# Substitutions in a nanobody against a CheX-like protein

The target is a chemotaxis phosphatase CheX-like domain-containing protein from Rosistilla, possibly one domain of it.

Target sequence: MLTSENQAFQKAVEEILASCLSCDATLKEIGETTPADRIHEIKGIIGISGAICGTAALSITRDFAYKATGALLGETPTELNSDVVDAVGEIVNMIAGRARVLLGNEATNMSLPSVILGQCEIAFGSENHGTCLRFETPWGPVSMELVLKQQSNSPIPNVTPVAILA

Starting nanobody, numbered sequentially along the chain: EVQLVESGGGLVQAGGSLRLFCAASGFTLRKYIMAWLRQAPGKRREWVALIFGKGNTDYADSVKDRFTISRDNAKNTVSLQMNSLKPEDTAIYFCARSKYGRADLWGQGTQVTVSS

Predicted complex (target, then binder):
């Protein structure tokens, strides 16, 4: 059973991929990260702070990233370049932003995305366990790794709505 | 010198229409996500409309079906067609180059005033 945060990210992945990439994603598995996830050659990582704190990571193959770049920028690259890095960053940012809206958490902030190139595993501390949402798409597998928690008490009853991000 | 210059603002009666223009110089729009934002007196700057390099668009709920963002890569411009204007649309409108939901380049803005 998904937490409300994980359900929001599932919907966000599905909605963003459909609307922005015309690429339907289907959730196939929920679990922990496994060595089989190393087929994902590229990760877009974004930090979340405020009412909900943690990390969201989008894990995709090189082929997915090239097709996604083409869908966003109008030119499908043939090599791993700065356009691919920018597109992956935009995608993870849009997913996290949509999930924030679905949760109604206006006091939640997002970091700038970071993009990791190459096969890797994200390691969490022994006290933190993540949820991995595994999707199938026409362009290959997509995973969303989430390590999220609610702040048990806001140290500041500061309901500063949304930081102006413009 | 990289810059964005907005134009087309003015005074218009409620229910009217206005078209804003944004000219880019010093860079080519083609690959960039472009946006219109606005700031009403005493309020935070809010995004209004977004257009991707491929031409897909996204709009704030408050302006959906009334505003249309478009781009002309050959003229290196972005425009915002605003129909069915309301007094609540009164604001300074900014053209911006967007990255990760943030503006990394801004114009100076153009004033739109909607009178009742």
């Amino acid at each position: 059973m998904l937490t409300s945060e994980n359900q929001a990210f599932q919907k966000a992945v599905e909605e963003i991929l459909a609307s922005c990439l015309s690429c339907d994603a289907t959730l196939k598995e929920i679990g922990e990260t496994t060595p089989a996830d190393r087929i994902h050659e590229i990760k877009g990582i974004i930090g979340i702070s405020g009412a909900i704190c943690g990390t969201a990571a989008l894990s995709i193959t090189r082929d997915f990233a090239y097709k996604a770049t083409g869908a966003l920028l109008g030119e499908t690259p043939t090599e791993l370049n700065s356009d691919v890095v920018d597109a992956v960053g935009e995608i993870v940012n849009m997913i996290a932003g949509r999930a924030r809206v679905l949760l109604g958490n206006e006091a939640t902030n997002m970091s700038l995305p970071s993009v990791i190139l190459g096969q890797c595993e994200i390691a969490f501390g022994s006290e933190n366990h993540g949820t991995c949402l595994r999707f199938e798409t026409p362009w290959g597998p997509v995973s969303m790794e989430l390590v999220l928690k609610q702040q048990s008490n806001s140290p500041i009853p500061n309901v500063t709505p949304v930081a102006i991000l413009a | 010198e990289v810059q964005l210059v907005e134009s087309g603002g003015g005074l218009v009666q409620a229910g009217g229409s206005l078209r804003l223009f944004c000219a880019a110089s010093g860079f080519t729009l083609r690959k960039y996500i472009m946006a219109w934002l606005r700031q009403a007196p005493g309020k935070r700057r809010e995004w209004v409309a977004l257009i991707f390099g491929k031409g897909n668009t996204d709009y704030a709920d408050s302006v959906k079906d009334r505003f249309t963002i478009s781009r002309d890569n050959a003229k290196n411009t972005v425009s915002l067609q605003m129909n069915s204007l309301k007094p609540e649309d009164t604001a300074i409108y900014f053209c911006a180059r967007s990255k990760y939901g943030r503006a990394d380049l801004w114009g100076q803005g153009t004033q739109v005033t909607v009178s009742s």

All structures and changes in binding described here are computed predictions, unconfirmed by measurement.

## Step 1: D58L

Leucine replaces binder D58, in CDR2, whose contacts are unknown because the starting design cannot be placed reliably. The variant is a better predicted binder and becomes the working design. L58 makes no lasting target contact, so contacts do not explain the gain.

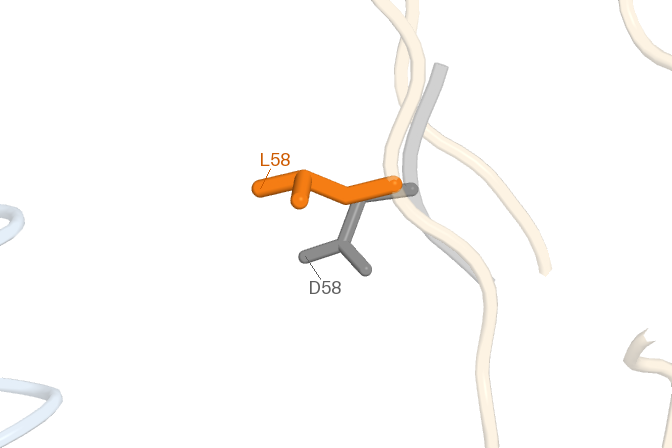
D58L, with no target residue near enough to draw; close-ups show old side chains gray, new ones orange and target residues blue. Here and below, any dashes link polar atoms that lie close in one sampled model; the text follows the consensus of the predictions, so the two can differ.

## Step 2: K54G

Binder K54 rests against target A71 and G74 and shares a backbone hydrogen bond with target L72. Glycine is expected to help and is kept. Only the backbone bond remains, suggesting that this CDR2 position benefits more from flexibility than from lysine's packing.

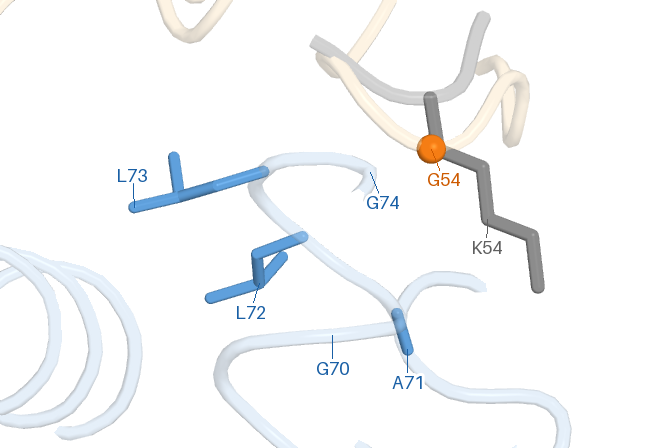
K54G beside target A71, L72 and G74.

## Step 3: Y100I

In CDR3, binder Y100 lies against target G89, E90, L112 and P113, while its backbone hydrogen-bonds to target E90 and N93. Isoleucine is predicted to be tolerated, without improvement, and is not kept.

The pose shifts, placing I100 against target L73, D86, A87 and E90. Binder K99 takes over K31's salt bridge to target D83, while binder I33 and F52 lose packing. Gains and losses may cancel.

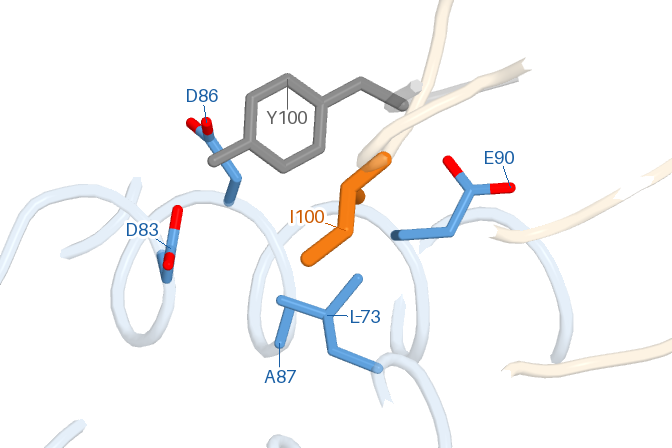
Y100I near target L73, D86, A87 and E90, with the old binder overlaid on the new pose.

## Step 4: I33F, F52L and Y100I

Y100I now accompanies substitutions at binder I33, which touches target E90, and binder F52, which touches target C20, L72 and M94. The combination is less likely to bind, by the model, and is dropped.

In a shifted pose, F33 adds target L72, but L52 retains only target C20 and I100 only target E90. Binder K99 loses its salt bridge to target D86. Together these losses plausibly outweigh the gain.

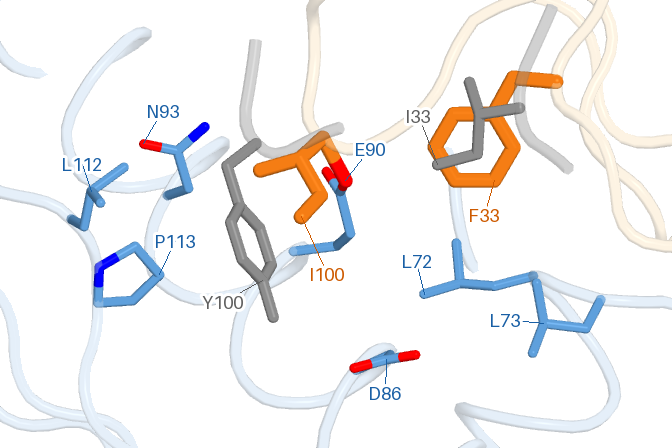
Y100I and I33F among target L72, E90, L112 and P113.

## Step 5: Y32K, Y59F and Y100I

Here Y100I joins substitutions at binder Y32 and Y59, neither of which steadily touches the target. The set is predicted to be advantageous and is carried forward.

I100 contacts target G89, E90, N93 and P113, keeping the backbone bond to E90, and binder K31 gains packing against target L73 and E75. Binder K32 and F59 make no steady contact but may act indirectly; no single substitution can be credited.

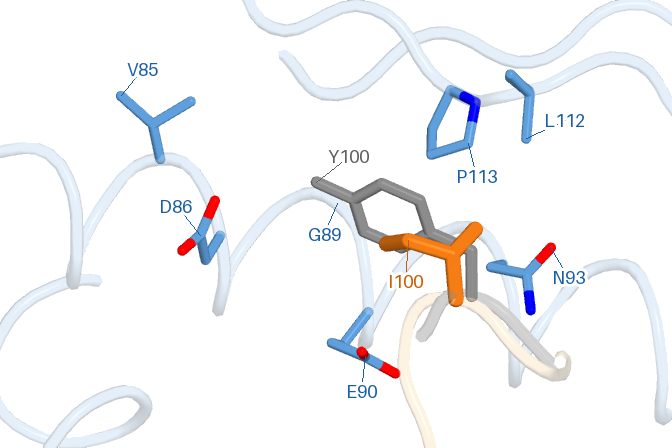
Y100I beside target G89, E90, N93 and P113.

## Step 6: I33F

Binder I33, in CDR1 against target E90, now changes alone. Phenylalanine is expected to hurt, so isoleucine stays. The ring adds target L72 and L73, and binder G54 regains its backbone bond to L72, but binder I100 loses target N93. In this background, the ring may disturb CDR3's fit.

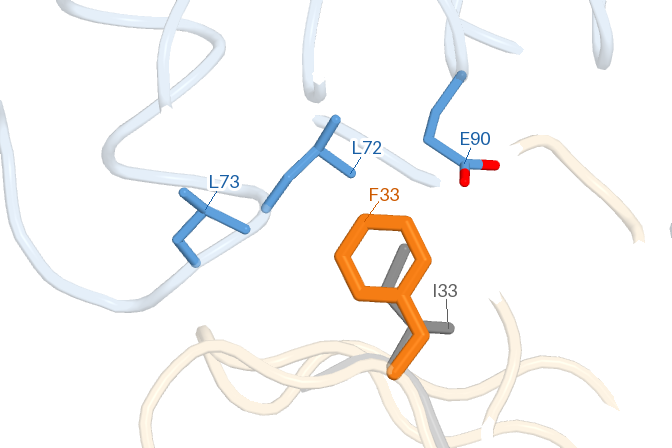
I33F beside target L72, L73 and E90.

## Step 7: I33F, F52L and I100Y

Binder I33 (on target E90) and F52 (on target C20, L72 and M94) change again, while binder I100, by target E90 and P113, reverts to tyrosine. The result is more likely to bind, by the model, and becomes the working design.

F33 touches target L72 and E90, and L52 only target C20. Y100 recovers target L112 and the backbone bond to target N93. Comparison with steps 4 and 6 suggests that these side chains depend on their partners, though step 4 also differs at binder positions 32 and 59.

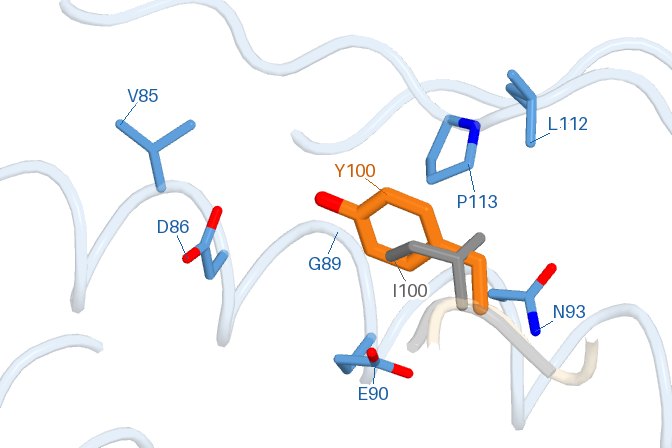
I100Y beside target E90, N93, L112 and P113.

## Step 8: L52I, G53P and K99L

Binder L52 touches target C20, G53 bonds to the backbone of target L72, and K99 pairs with target D86. Replacing all three gives a far poorer predicted binder, which is discarded.

I52 adds target L72, and P53 meets target L72 and L73, but the backbone bond disappears; proline has no amide hydrogen to donate. L99 merely grazes target E90, and binder K31 loses its packing. The missing polar interactions probably contribute.

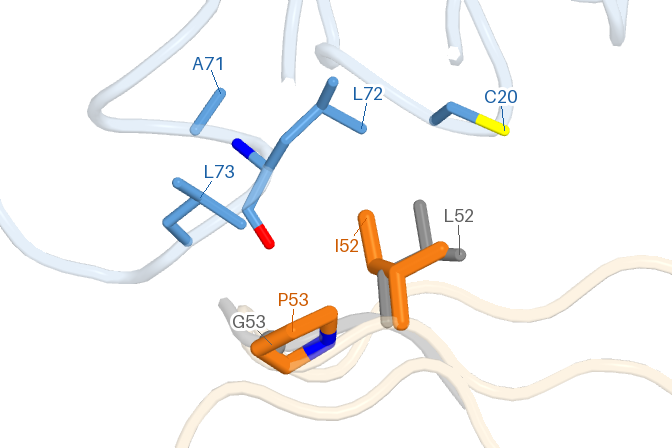
L52I and G53P beside target C20, L72 and L73.

## Step 9: K31W, N56L and R102M

Binder K31 lies along target L73 and E75 and forms a salt bridge with target D83. Binder N56 hydrogen-bonds to target S19, C20 and S22, and binder R102 to the backbone of target M110. The substitutions are predicted to be very damaging and are rejected. No reliable pose emerges, perhaps because hydrophobic side chains cannot replace polar anchors in all three loops.

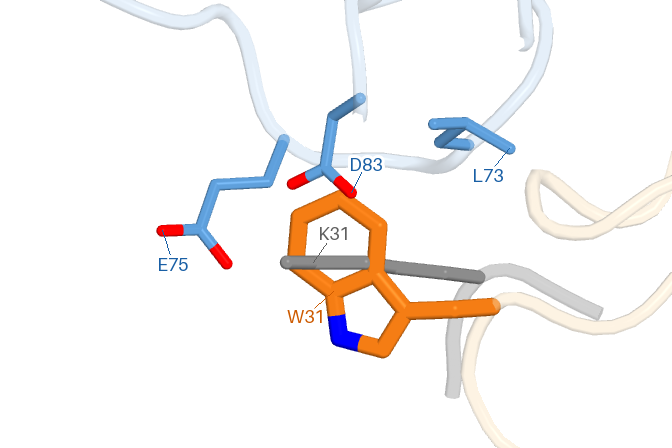
K31W with target L73, E75 and D83.

## Step 10: F33I, G54K and L58E

Binder F33 and G54 both engage target L72, and binder L58 now touches target C20. This variant is far inferior by the computed score and is dropped.

I33 keeps only target E90, K54 trades the backbone bond for target A71 and G74, and E58 just brushes target S19 and C20. The result echoes steps 1 and 2: an acid at 58 and lysine at 54 both seem unfavorable.

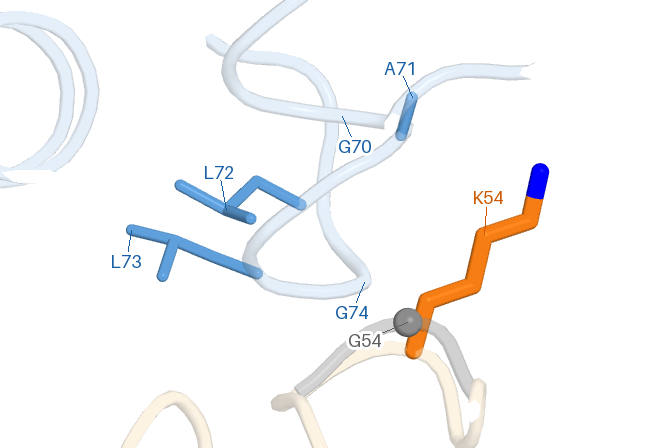
G54K beside target A71, L72 and G74.

## Step 11: L52Y

Tyrosine replaces binder L52, which sits on target C20. It is expected to hurt greatly, so leucine remains. Y52 adds target L72, but binder L58 loses target C20. Since earlier working designs accommodate phenylalanine here, the trouble may be a hydroxyl in a nonpolar patch, or crowding now that binder F33 is present.

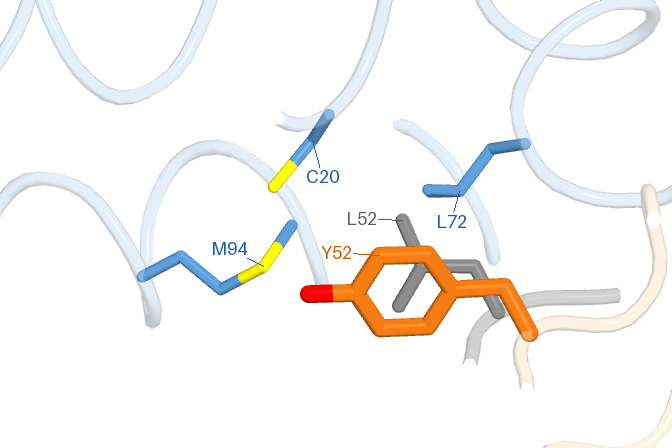
L52Y beside target C20, L72 and M94.

## Step 12: F33W, L58T and S98G

Binder F33 covers target L72 and E90, L58 meets target C20, and S98 skims target E90. The variant is much less likely to bind, by the model, and is set aside. It cannot be placed reliably, so contacts offer no explanation, though tryptophan's bulk or a looser CDR3 could contribute.

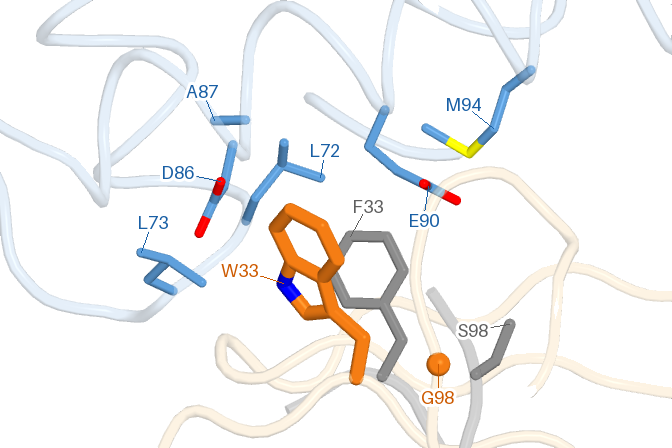
F33W and S98G with target L72, L73 and E90.

## Step 13: L58G, S98R and R102K

Binder L58 and S98, by target C20 and E90 respectively, change along with R102, which holds target M110 and L112. This poorer predicted binder is not kept. None of the new residues makes steady contact, binder N56 loses packing on target C20, and binder Y100 loses its bond to target N93. Lysine keeps the charge but may lack arginine's reach and bonding geometry.

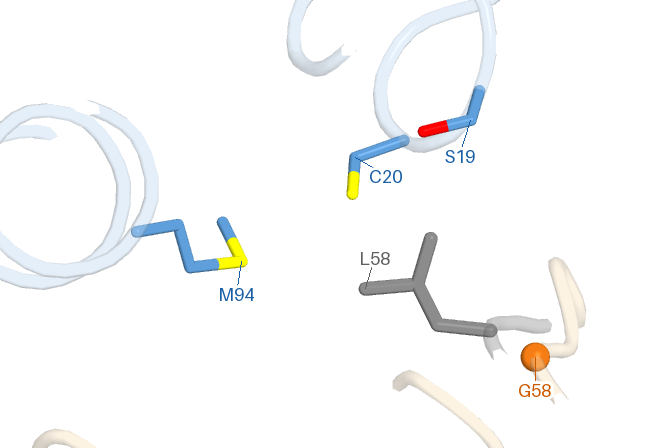
L58G near target S19, C20 and M94.

## Step 14: R30K, K31Y and Y100H

Binder R30 and K31 form salt bridges with target E75 and D83 respectively, while Y100 spans target G89, E90, L112 and P113. The set is predicted to be highly damaging and is discarded. K30 makes no steady contact, Y31 touches only target E75, and H100 keeps just its backbone bond to target E90. Lost charge pairing and packing probably both matter.

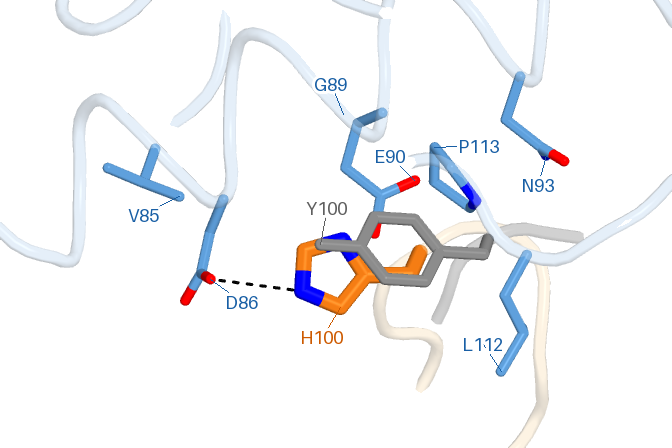
Y100H beside target G89, E90, L112 and P113.

## Step 15: K31D

This substitution reverses the charge of binder K31, the partner of target D83. By the computed score it is far inferior, and lysine stays. D31 scarcely reaches target L73, and binder R30 also loses its salt bridge, although Y100 gains a hydrogen bond to target D86. Repulsion from target E75 and D83 is the likely cause.

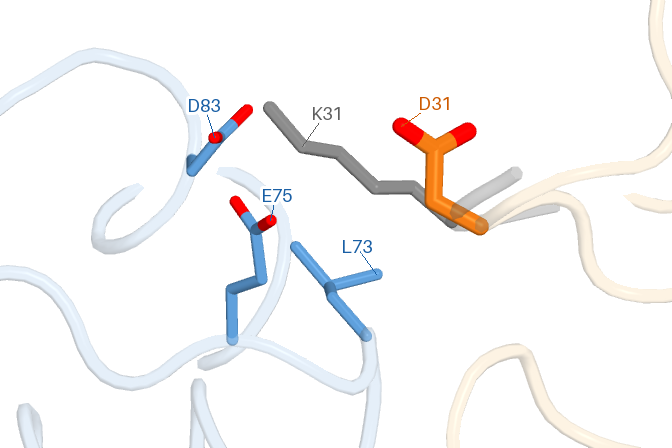
K31D beside target L73, E75 and D83.

## Step 16: R30H, L52I and R102G

Binder R30 pairs with target E75, L52 touches target C20, and R102 engages target M110 and L112. Changing them is expected to hurt severely, so the working design stands.

The pose shifts, bringing binder W47 onto target L165. H30 hydrogen-bonds to target E75, I52 adds target L72, and G102 only grazes target V162. Losing both arginines may unmoor the binder.

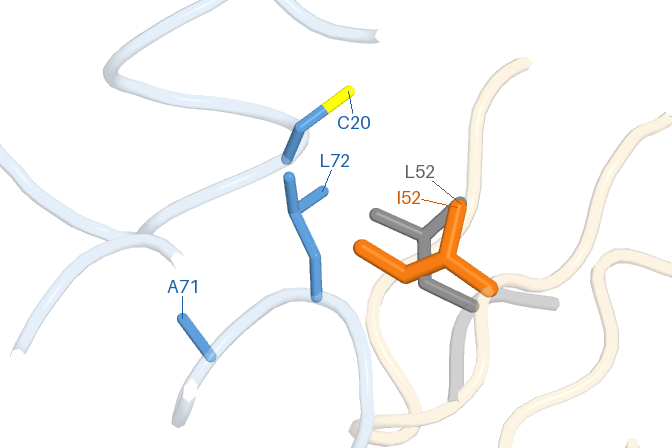
L52I beside target C20, A71 and L72.

## Step 17: F33E

Glutamate replaces binder F33, whose ring lies on target L72 and E90. The result is a much poorer predicted binder and is rejected. E33 sits close to target E90, and binder Y100 loses target L112. Like-charge repulsion probably outweighs new packing by binder L52 and K99.

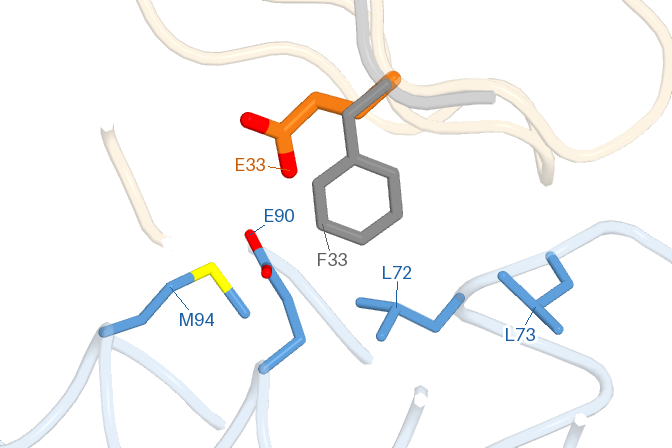
F33E beside target L72 and E90.

## Step 18: L52F, G53N and K99L

Binder L52, G53 and K99 contact target C20, L72 and D86 respectively. By the model, this variant is far less likely to bind, and it is dropped.

F52 adds target L72 and M94, while N53 keeps the backbone bond and adds a hydrogen bond to target L73. However, L99 touches target D86 without a salt bridge, and binder K31 loses packing on target E75 and D83. The added contacts apparently cannot offset these losses along the acidic patch.

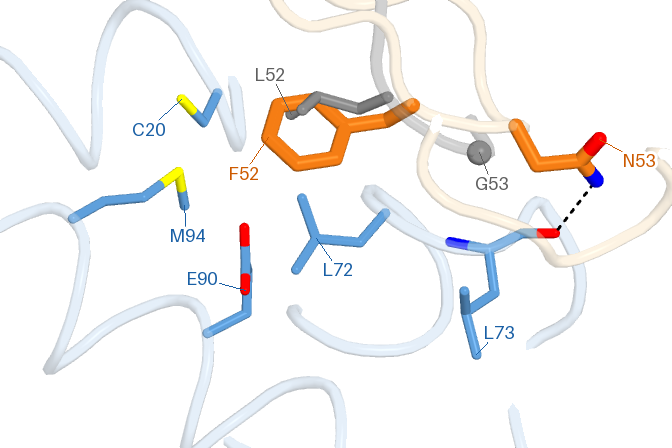
L52F and G53N beside target C20, L72, L73 and M94.

## The final design

The best design comes from step 7 and carries Y32K, I33F, F52L, K54G, D58L and Y59F. It is a far better predicted binder than the start, with a confidently modelled interface.

Final sequence: EVQLVESGGGLVQAGGSLRLFCAASGFTLRKKFMAWLRQAPGKRREWVALILGGGNTLFADSVKDRFTISRDNAKNTVSLQMNSLKPEDTAIYFCARSKYGRADLWGQGTQVTVSS

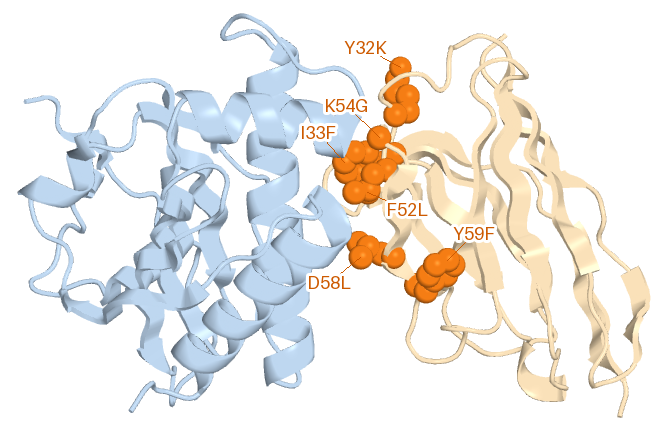
The final complex, with the target pale blue, the binder pale orange and side chains that differ from the start as orange spheres.

## What this target wants

The predictions favor positive binder residues facing target acids: R30 for E75, K31 for D83 and K99 for D86, although only K31 is tested alone. They also favor binder F33 against target L72, with leucines at 52 and 58 on target C20, but F33 appears useful only in combination.

Binder G53, G54, N56 and R102 supply modelled hydrogen bonds to the target backbone and seem worth preserving. Binder position 100 suits a large hydrophobic side chain near target E90 and P113: tyrosine here, or isoleucine in some backgrounds.

The predictions disfavor acids at binder positions 31, 33 and 58, tyrosine at 52, lysine at 54, and combinations that trade polar anchors for extra packing.